# Reading a Minibinder's Interface with YggL

Our starting design is a 91-residue minibinder that lays a helix and a strand against YggL, a 50S ribosome-binding protein from Gammaproteobacteria.

Target sequence: MKSLSAHEINKPRNRRLRKKLRIAEFREFGIDIRIVFCREIISHDAALDLWIDFVESQDWAFGGGGNEGGESFSGFICHSGRGTLAEPDLLAIQEWSKKQNWIKNVTHNLQDAWHSN

Starting binder: MISKKLRQEFMGNAEEWFFAKAGGRYMLDIRIKGYNFLLKVYKEKDSYNLQLIISKNDKVLFEERKNVKNEKEAEKALEEFVKIKKEYLSQ

Folding the sequences together gives this model.
Amino acid sequence: MKSLSAHEINKPRNRRLRKKLRIAEFREFGIDIRIVFCREIISHDAALDLWIDFVESQDWAFGGGGNEGGESFSGFICHSGRGTLAEPDLLAIQEWSKKQNWIKNVTHNLQDAWHSN
Amino acid sequence: MISKKLRQEFMGNAEEWFFAKAGGRYMLDIRIKGYNFLLKVYKEKDSYNLQLIISKNDKVLFEERKNVKNEKEAEKALEEFVKIKKEYLSQ
């Protein structure tokens, strides 16, 4: 499905088309994520593994990356199938991150998964 | 399904990495010493498809695909791919 412009998003449409196009009440959100961690406590491989474990526990899809020597990785999380992420998912990330002694900072923002602003 | 140990061994010492996972599918693309190693693992209903592509300077040096019936065989295939990665890096 193509990303729609603001004009196309706001066009009047019947329920079937709104659902197909993921607009209005059928908008689907994901989360932009950036995790900054302490390499003195954890390796980037181990940090990624713990993150992937959490993502799998929530049944999310994830795509993201990082580099050698970096103390961060970033990416995008979305529902693994049809569906949307919302504020409870942001809270789940916050609660998980508080349990991790190797995390310096987590940035997480809901974003439309299909249509960019 | 795919063990964390084997994924870590494949990813080890990556200068840059990208990882994607959706359901039973994942992809790991890493860059080390000018090489790119692309691993794809797809779990189907009753099989596993694995692919390794090794490239350098946009030239494919190696490509292998495996279709296996179960998780144990998929892990053996990944072990072989890790060995191949290590062989390329030992030059």

On the binder's first helix, Lys4 and Arg7 form salt bridges with target Asp53 and Asp49, respectively. Its first strand pairs, backbone to backbone, with the target's glycine-rich stretch from Phe62 to Glu68. Structures and outcomes alike are computed, with a prediction rather than an assay deciding each comparison. Every trial starts from the best design so far, the working design.

## The paired strand and its approach

Binder Trp17 rests against target Leu48, Gly65, Gly66 and Phe73, with a backbone hydrogen bond to Gly66. Does W17F strengthen binding? No, predicted binding gets weaker, so tryptophan stays. The variant cannot be placed reliably, but a smaller ring may cover less of the surface that the glycines leave open.

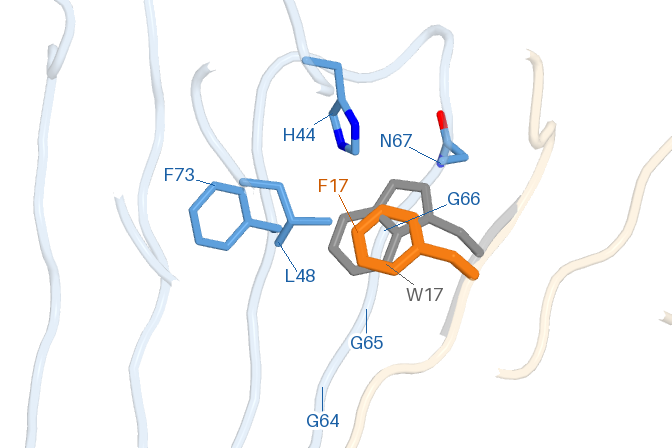
W17F, with the old side chain gray, the new one orange, and target residues including Leu48, Gly66 and Phe73 blue. Throughout, dashed lines are the polar contacts of just the one model drawn; the text goes by what most predictions agree on, which may be fewer bonds.

Further along, binder Phe19 touches target Ile52 and Phe62 and pairs with the Gly64 backbone. Does F19Y raise, lower or preserve binding? The prediction is that it preserves it, and we keep Phe19. Tyrosine makes the same contacts, its hydroxyl apparently adding little.

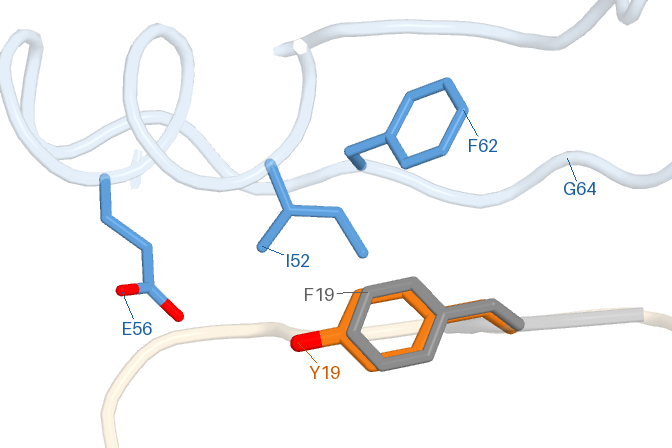
F19Y beside target Ile52, Glu56, Phe62 and Gly64.

In the binder, helix residue Met11 touches target Leu48, loop residue Ala14 grazes Glu68, and strand residue Phe18 covers Gly63 and Gly64. Is a variant with M11F, A14I and F18K stronger or weaker than the working design? Far weaker, as modelled, and we drop it. No dependable arrangement emerges. Losing the ring over the glycines could matter, but these changes cannot be judged separately.

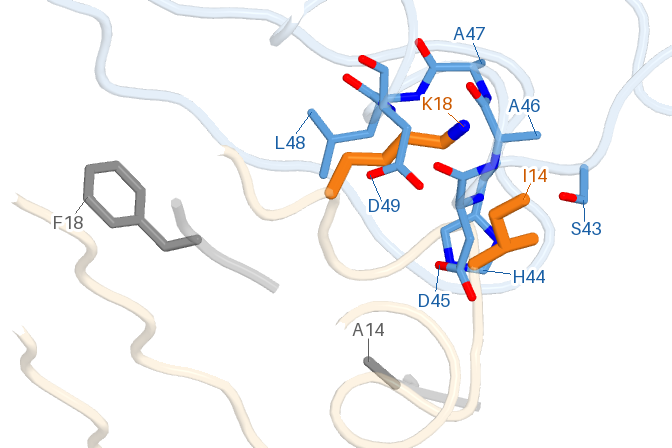
F18K and A14I, overlaid on the earlier design's pose, with target Ser43 through Asp49.

Return to binder Trp17, spread across target Leu48, Gly65, Gly66 and Phe73. Would W17S tighten the grip? No, the predicted grip weakens greatly, and Trp17 remains. The binder's placement becomes uncertain, plausibly because serine is much too small to replace the ring's packing.

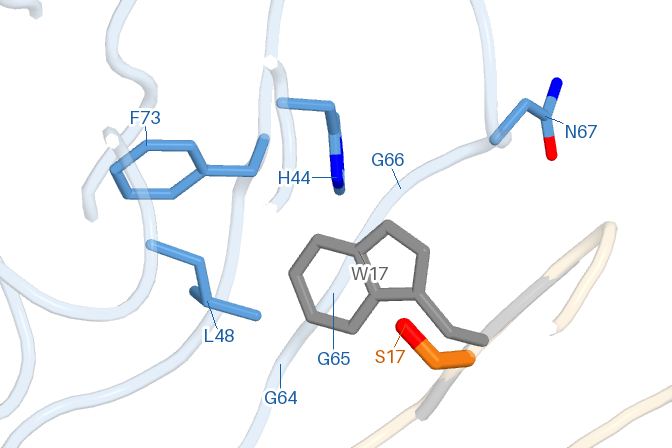
W17S near target Leu48, Gly65, Gly66 and Phe73.

Take the same tryptophan on the same patch. Is binding enhanced by W17Y? Yes, predicted binding is enhanced, and Tyr17 enters the working design. It hydrogen-bonds to target His44, packs against His44, Leu48, Gly65, Gly66 and Asn67, and keeps the Gly66 backbone bond. Nearby, target Glu68 trades its backbone bond with binder Glu15 for bonds to the backbones of Asn13 and Ala14. Since phenylalanine fared worse than tryptophan, the hydroxyl reaching His44 probably makes the difference.

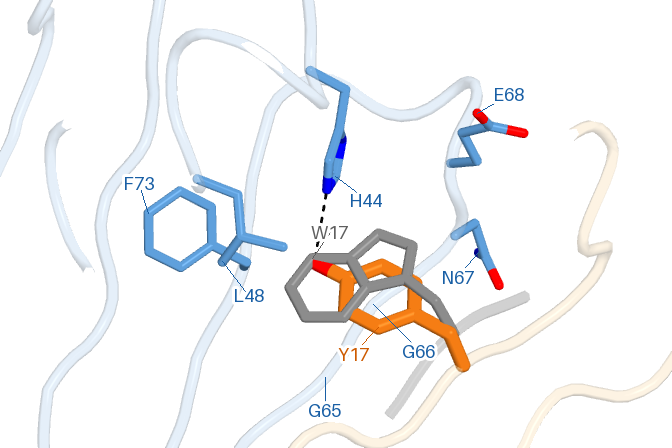
W17Y among target His44, Leu48, Gly66, Asn67 and Glu68.

Now binder Glu15 skims target Gly66 through Glu68, Tyr17 holds His44, and Phe18 lies over Gly63 and Gly64. Do E15D, Y17F and F18R together strengthen binding? No, computed binding gets much weaker, and none is kept. There is no trustworthy structure to inspect. Removing the hydroxyl is a reasonable suspect, though the other changes may contribute.

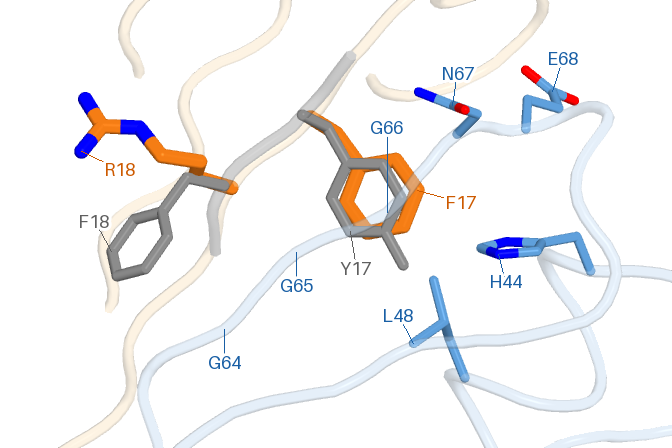
Y17F and F18R with target His44, Leu48 and Gly64 through Glu68.

## The loop and helix by the acidic residues

Binder Gly12, in the loop, only brushes target Glu68. Does G12E raise, lower or preserve binding? It preserves predicted binding, so Gly12 stays. The glutamate finds no lasting partner, and binder Asn13 and Ala14 lose their backbone bonds to Glu68, which suggests that those bonds are dispensable.

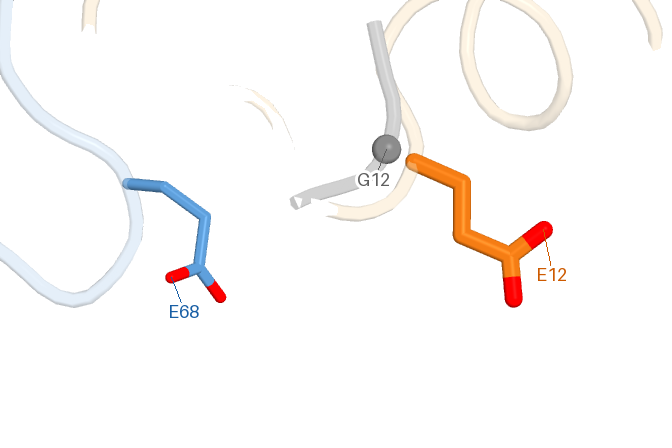
G12E and target Glu68.

On the helix, binder Gln8 leans on target Asp45 and hydrogen-bonds to Asp49. Is Q8R a stronger or weaker binder than the working design? Neither: it is predicted to be about on par, and is not adopted. Arginine still touches Asp45 and forms a salt bridge with Asp49. Perhaps the cost of stripping water from the charges offsets their attraction.

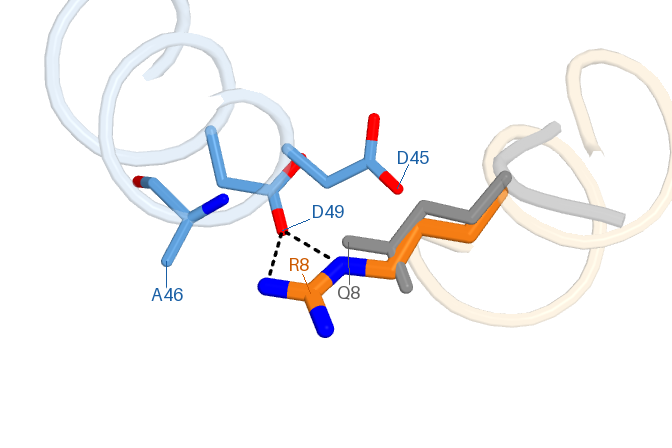
Q8R beside target Asp45, Ala46 and Asp49.

## Along the glycine-rich stretch

Binder Tyr17 lies across target Leu48 and Gly65 through Asn67 while bonding to His44. Would Y17R strengthen the grip? No, the modelled grip is far weaker, and tyrosine stays. The variant has no reliable placement. Arginine offers length and hydrogen bonds, but probably cannot reproduce an aromatic ring's fit.

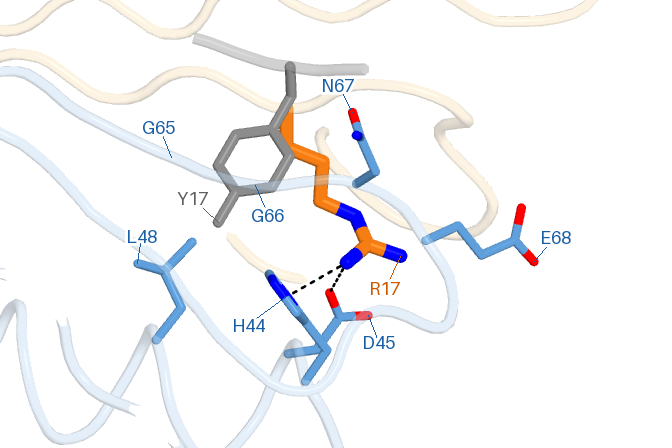
Y17R near target His44, Asp45, Leu48 and Glu68.

Binder Glu15 makes only glancing contact with target Gly66, Asn67 and Glu68. Is binding enhanced by E15D alone? No, it is essentially unaltered in the prediction, and Glu15 remains. Asp15 gains a backbone hydrogen bond to Asn67, to no evident benefit. The earlier loss with E15D, Y17F and F18R therefore more likely came from the aromatic positions.

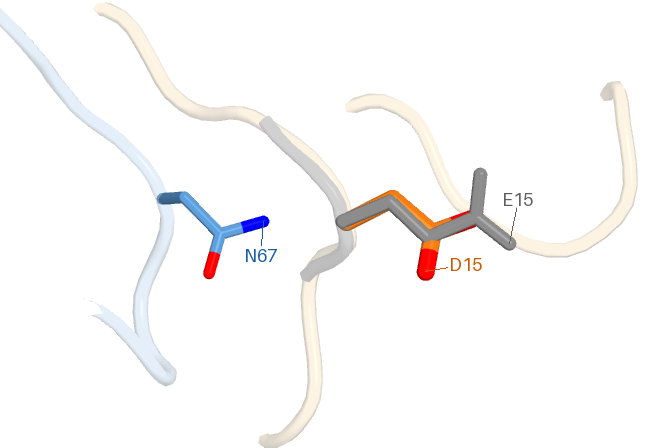
E15D beside target Asn67.

Binder Phe19 still sits against target Ile52 and Phe62. Does F19T strengthen binding? No, computed binding stays about the same, and we retain Phe19. Threonine touches target Leu48 instead and keeps the Gly64 backbone bond. Binder Met11 leaves Leu48, Tyr17 reaches Glu68, and Asn13 and Ala14 lose their bonds to Glu68. Backbone pairing may matter more here than a ring.

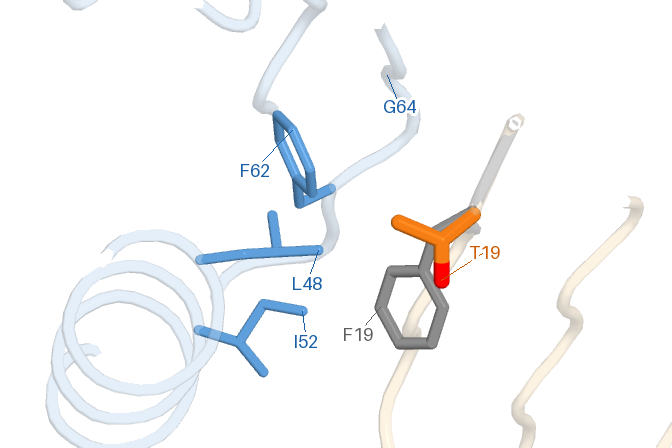
F19T with target Leu48, Ile52, Phe62 and Gly64.

Consider binder Gly12 at the edge of target Glu68, Tyr17 on His44 and the glycines, and Phe19 on Ile52 and Phe62. Do G12E, Y17L and F19I raise, lower or preserve binding? They lower predicted binding sharply and are discarded. The bound arrangement is uncertain. Because G12E alone was tolerated, as were other residues at position 19, suspicion falls on Y17L, although this trial does not isolate it.

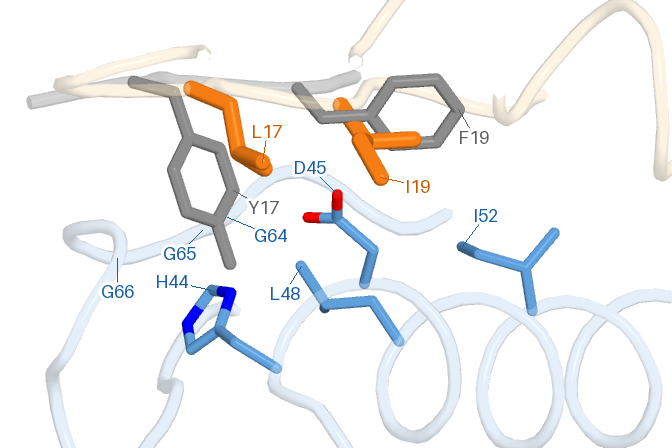
Y17L and F19I near target His44, Leu48, Ile52 and Gly64 through Gly66.

## The two ends of the strand

In the loop before the strand, binder Asn13 bonds through its backbone to target Glu68. Is N13F stronger or weaker than the working design? Far weaker, by prediction, so Asn13 stays. With no dependable structure, contacts cannot explain the loss. A bulky hydrophobic side chain may disturb the loop.

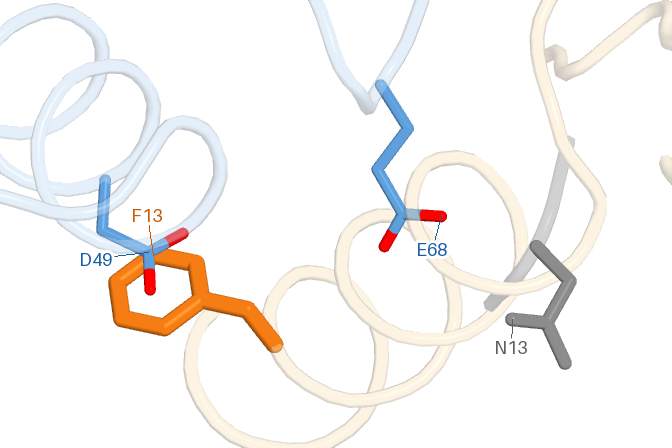
N13F, overlaid on the earlier design's pose, with target Asp49 and Glu68.

At the other end, binder Lys21 lies against target Glu56, forms a salt bridge with it, and pairs with the Phe62 backbone. Would K21M strengthen the grip? Yes, it strengthens predicted binding, and Met21 joins the working design. Methionine keeps the backbone bond and nestles against target Ile52, Val55, Glu56 and Phe62. This largely nonpolar patch seems to reward hydrophobic packing more than the charge pair.

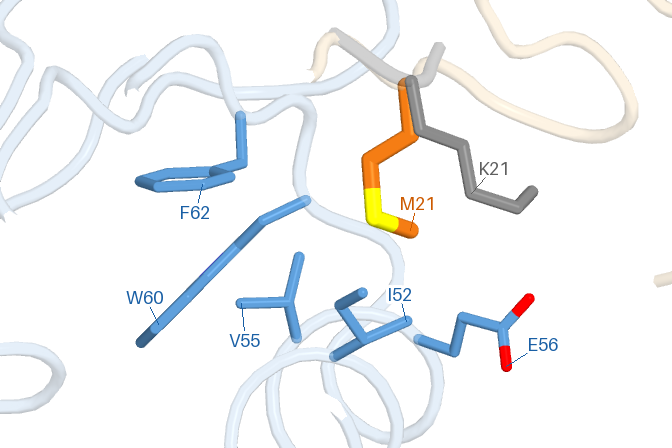
K21M among target Ile52, Val55, Glu56, Trp60 and Phe62.

## Across helix, strand and loop

Binder Gln8 now touches and hydrogen-bonds to target Asp49, Glu16 on the first strand grazes Gly66 and Asn67, and Tyr26 on the second has no consistent target contact. Is binding enhanced by Q8H, E16S and Y26T together? Yes, modelled binding is enhanced, and all three carry forward. His8 bonds to Asp49 and rests on Asp45, while binder Met11 gains contact with Glu68. Ser16 remains peripheral, and Thr26 finds no steady partner. Removing a negative charge near an acidic target might help, but no single change can take the credit.

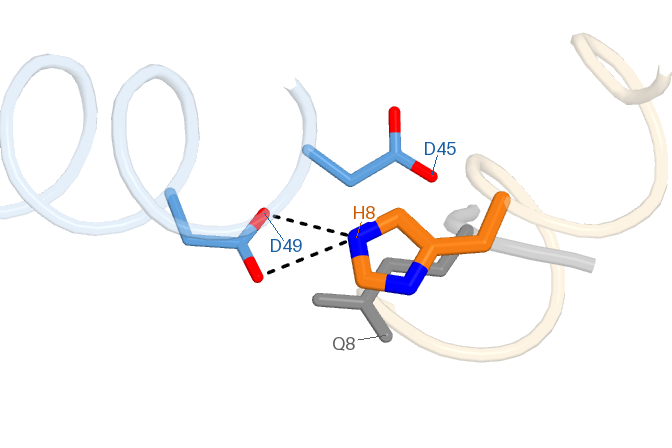
Q8H beside target Asp45 and Asp49.

Along the binder strand, Tyr17 covers target His44, Leu48 and Gly65 through Glu68, Phe19 meets Ile52 and Phe62, and Met21 meets Val55, Glu56 and Phe62. Do Y17K, F19W and M21S strengthen binding? No, predicted binding gets much weaker, and the working design stands. Lys17 forms salt bridges with target Asp45 and Glu68, Trp19 keeps the old contacts, and all three backbone bonds survive. Yet packing at positions 17 and 21 vanishes, along with the His44 bond and the contacts of binder Met11 and Asn13 with Glu68. The new charge pairs apparently cannot compensate.

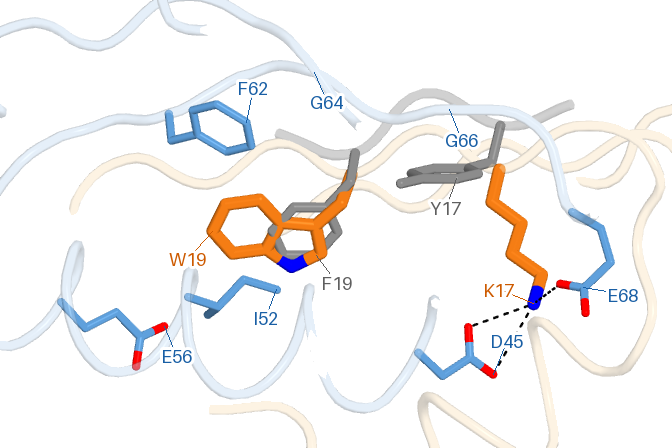
Y17K and F19W with target Asp45, Ile52, Phe62 and Glu68.

Back in the loop, binder Asn13 still offers its backbone to target Glu68. Does N13G raise, lower or preserve binding? It is predicted to preserve it, and Asn13 stays. Glycine makes the same bond, though binder Met11 loses touch with Glu68. The asparagine side chain seems unnecessary, which fits the idea that phenylalanine's trouble was bulk.

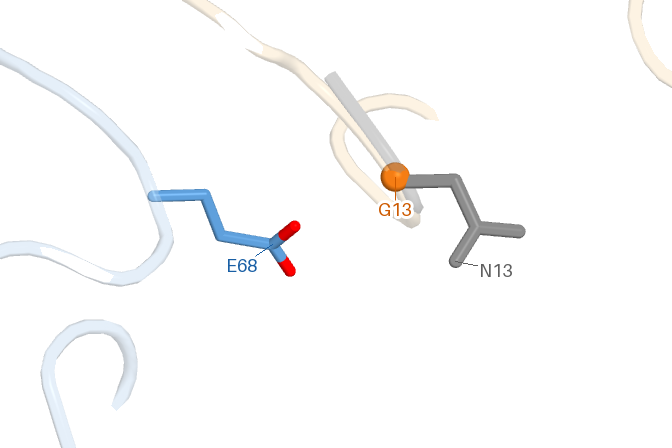
N13G beside target Glu68.

## The whole interface

The best design carries Q8H, E16S, W17Y, K21M and Y26T, and is predicted to bind far better than the start.

Final binder: MISKKLRHEFMGNAESYFFAMAGGRTMLDIRIKGYNFLLKVYKEKDSYNLQLIISKNDKVLFEERKNVKNEKEAEKALEEFVKIKKEYLSQ

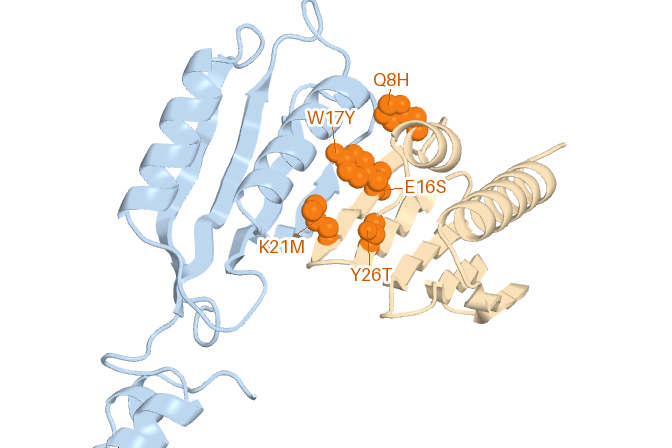
The final complex, with the target pale blue, the binder pale orange, and side chains that differ from the start as orange spheres.

What, then, does YggL want? The predictions favor a binder strand paired with target Phe62, Gly64 and Gly66, beside a helix whose Lys4, Arg7 and His8 meet the target's aspartates. At binder position 17 they favor tyrosine, with a ring to cover the glycines and a hydroxyl to reach His44. At position 21 they favor methionine's flexible, nonpolar chain against Val55 and Phe62. Position 19 accepts phenylalanine, tyrosine or threonine. Phe18 seems worth keeping, though it was only replaced alongside other changes.

The predictions argue against small or positively charged residues at binder position 17, against removing its hydroxyl, against a bulky ring at position 13, and against trading the strand's packing for salt bridges simply because the target is acidic here.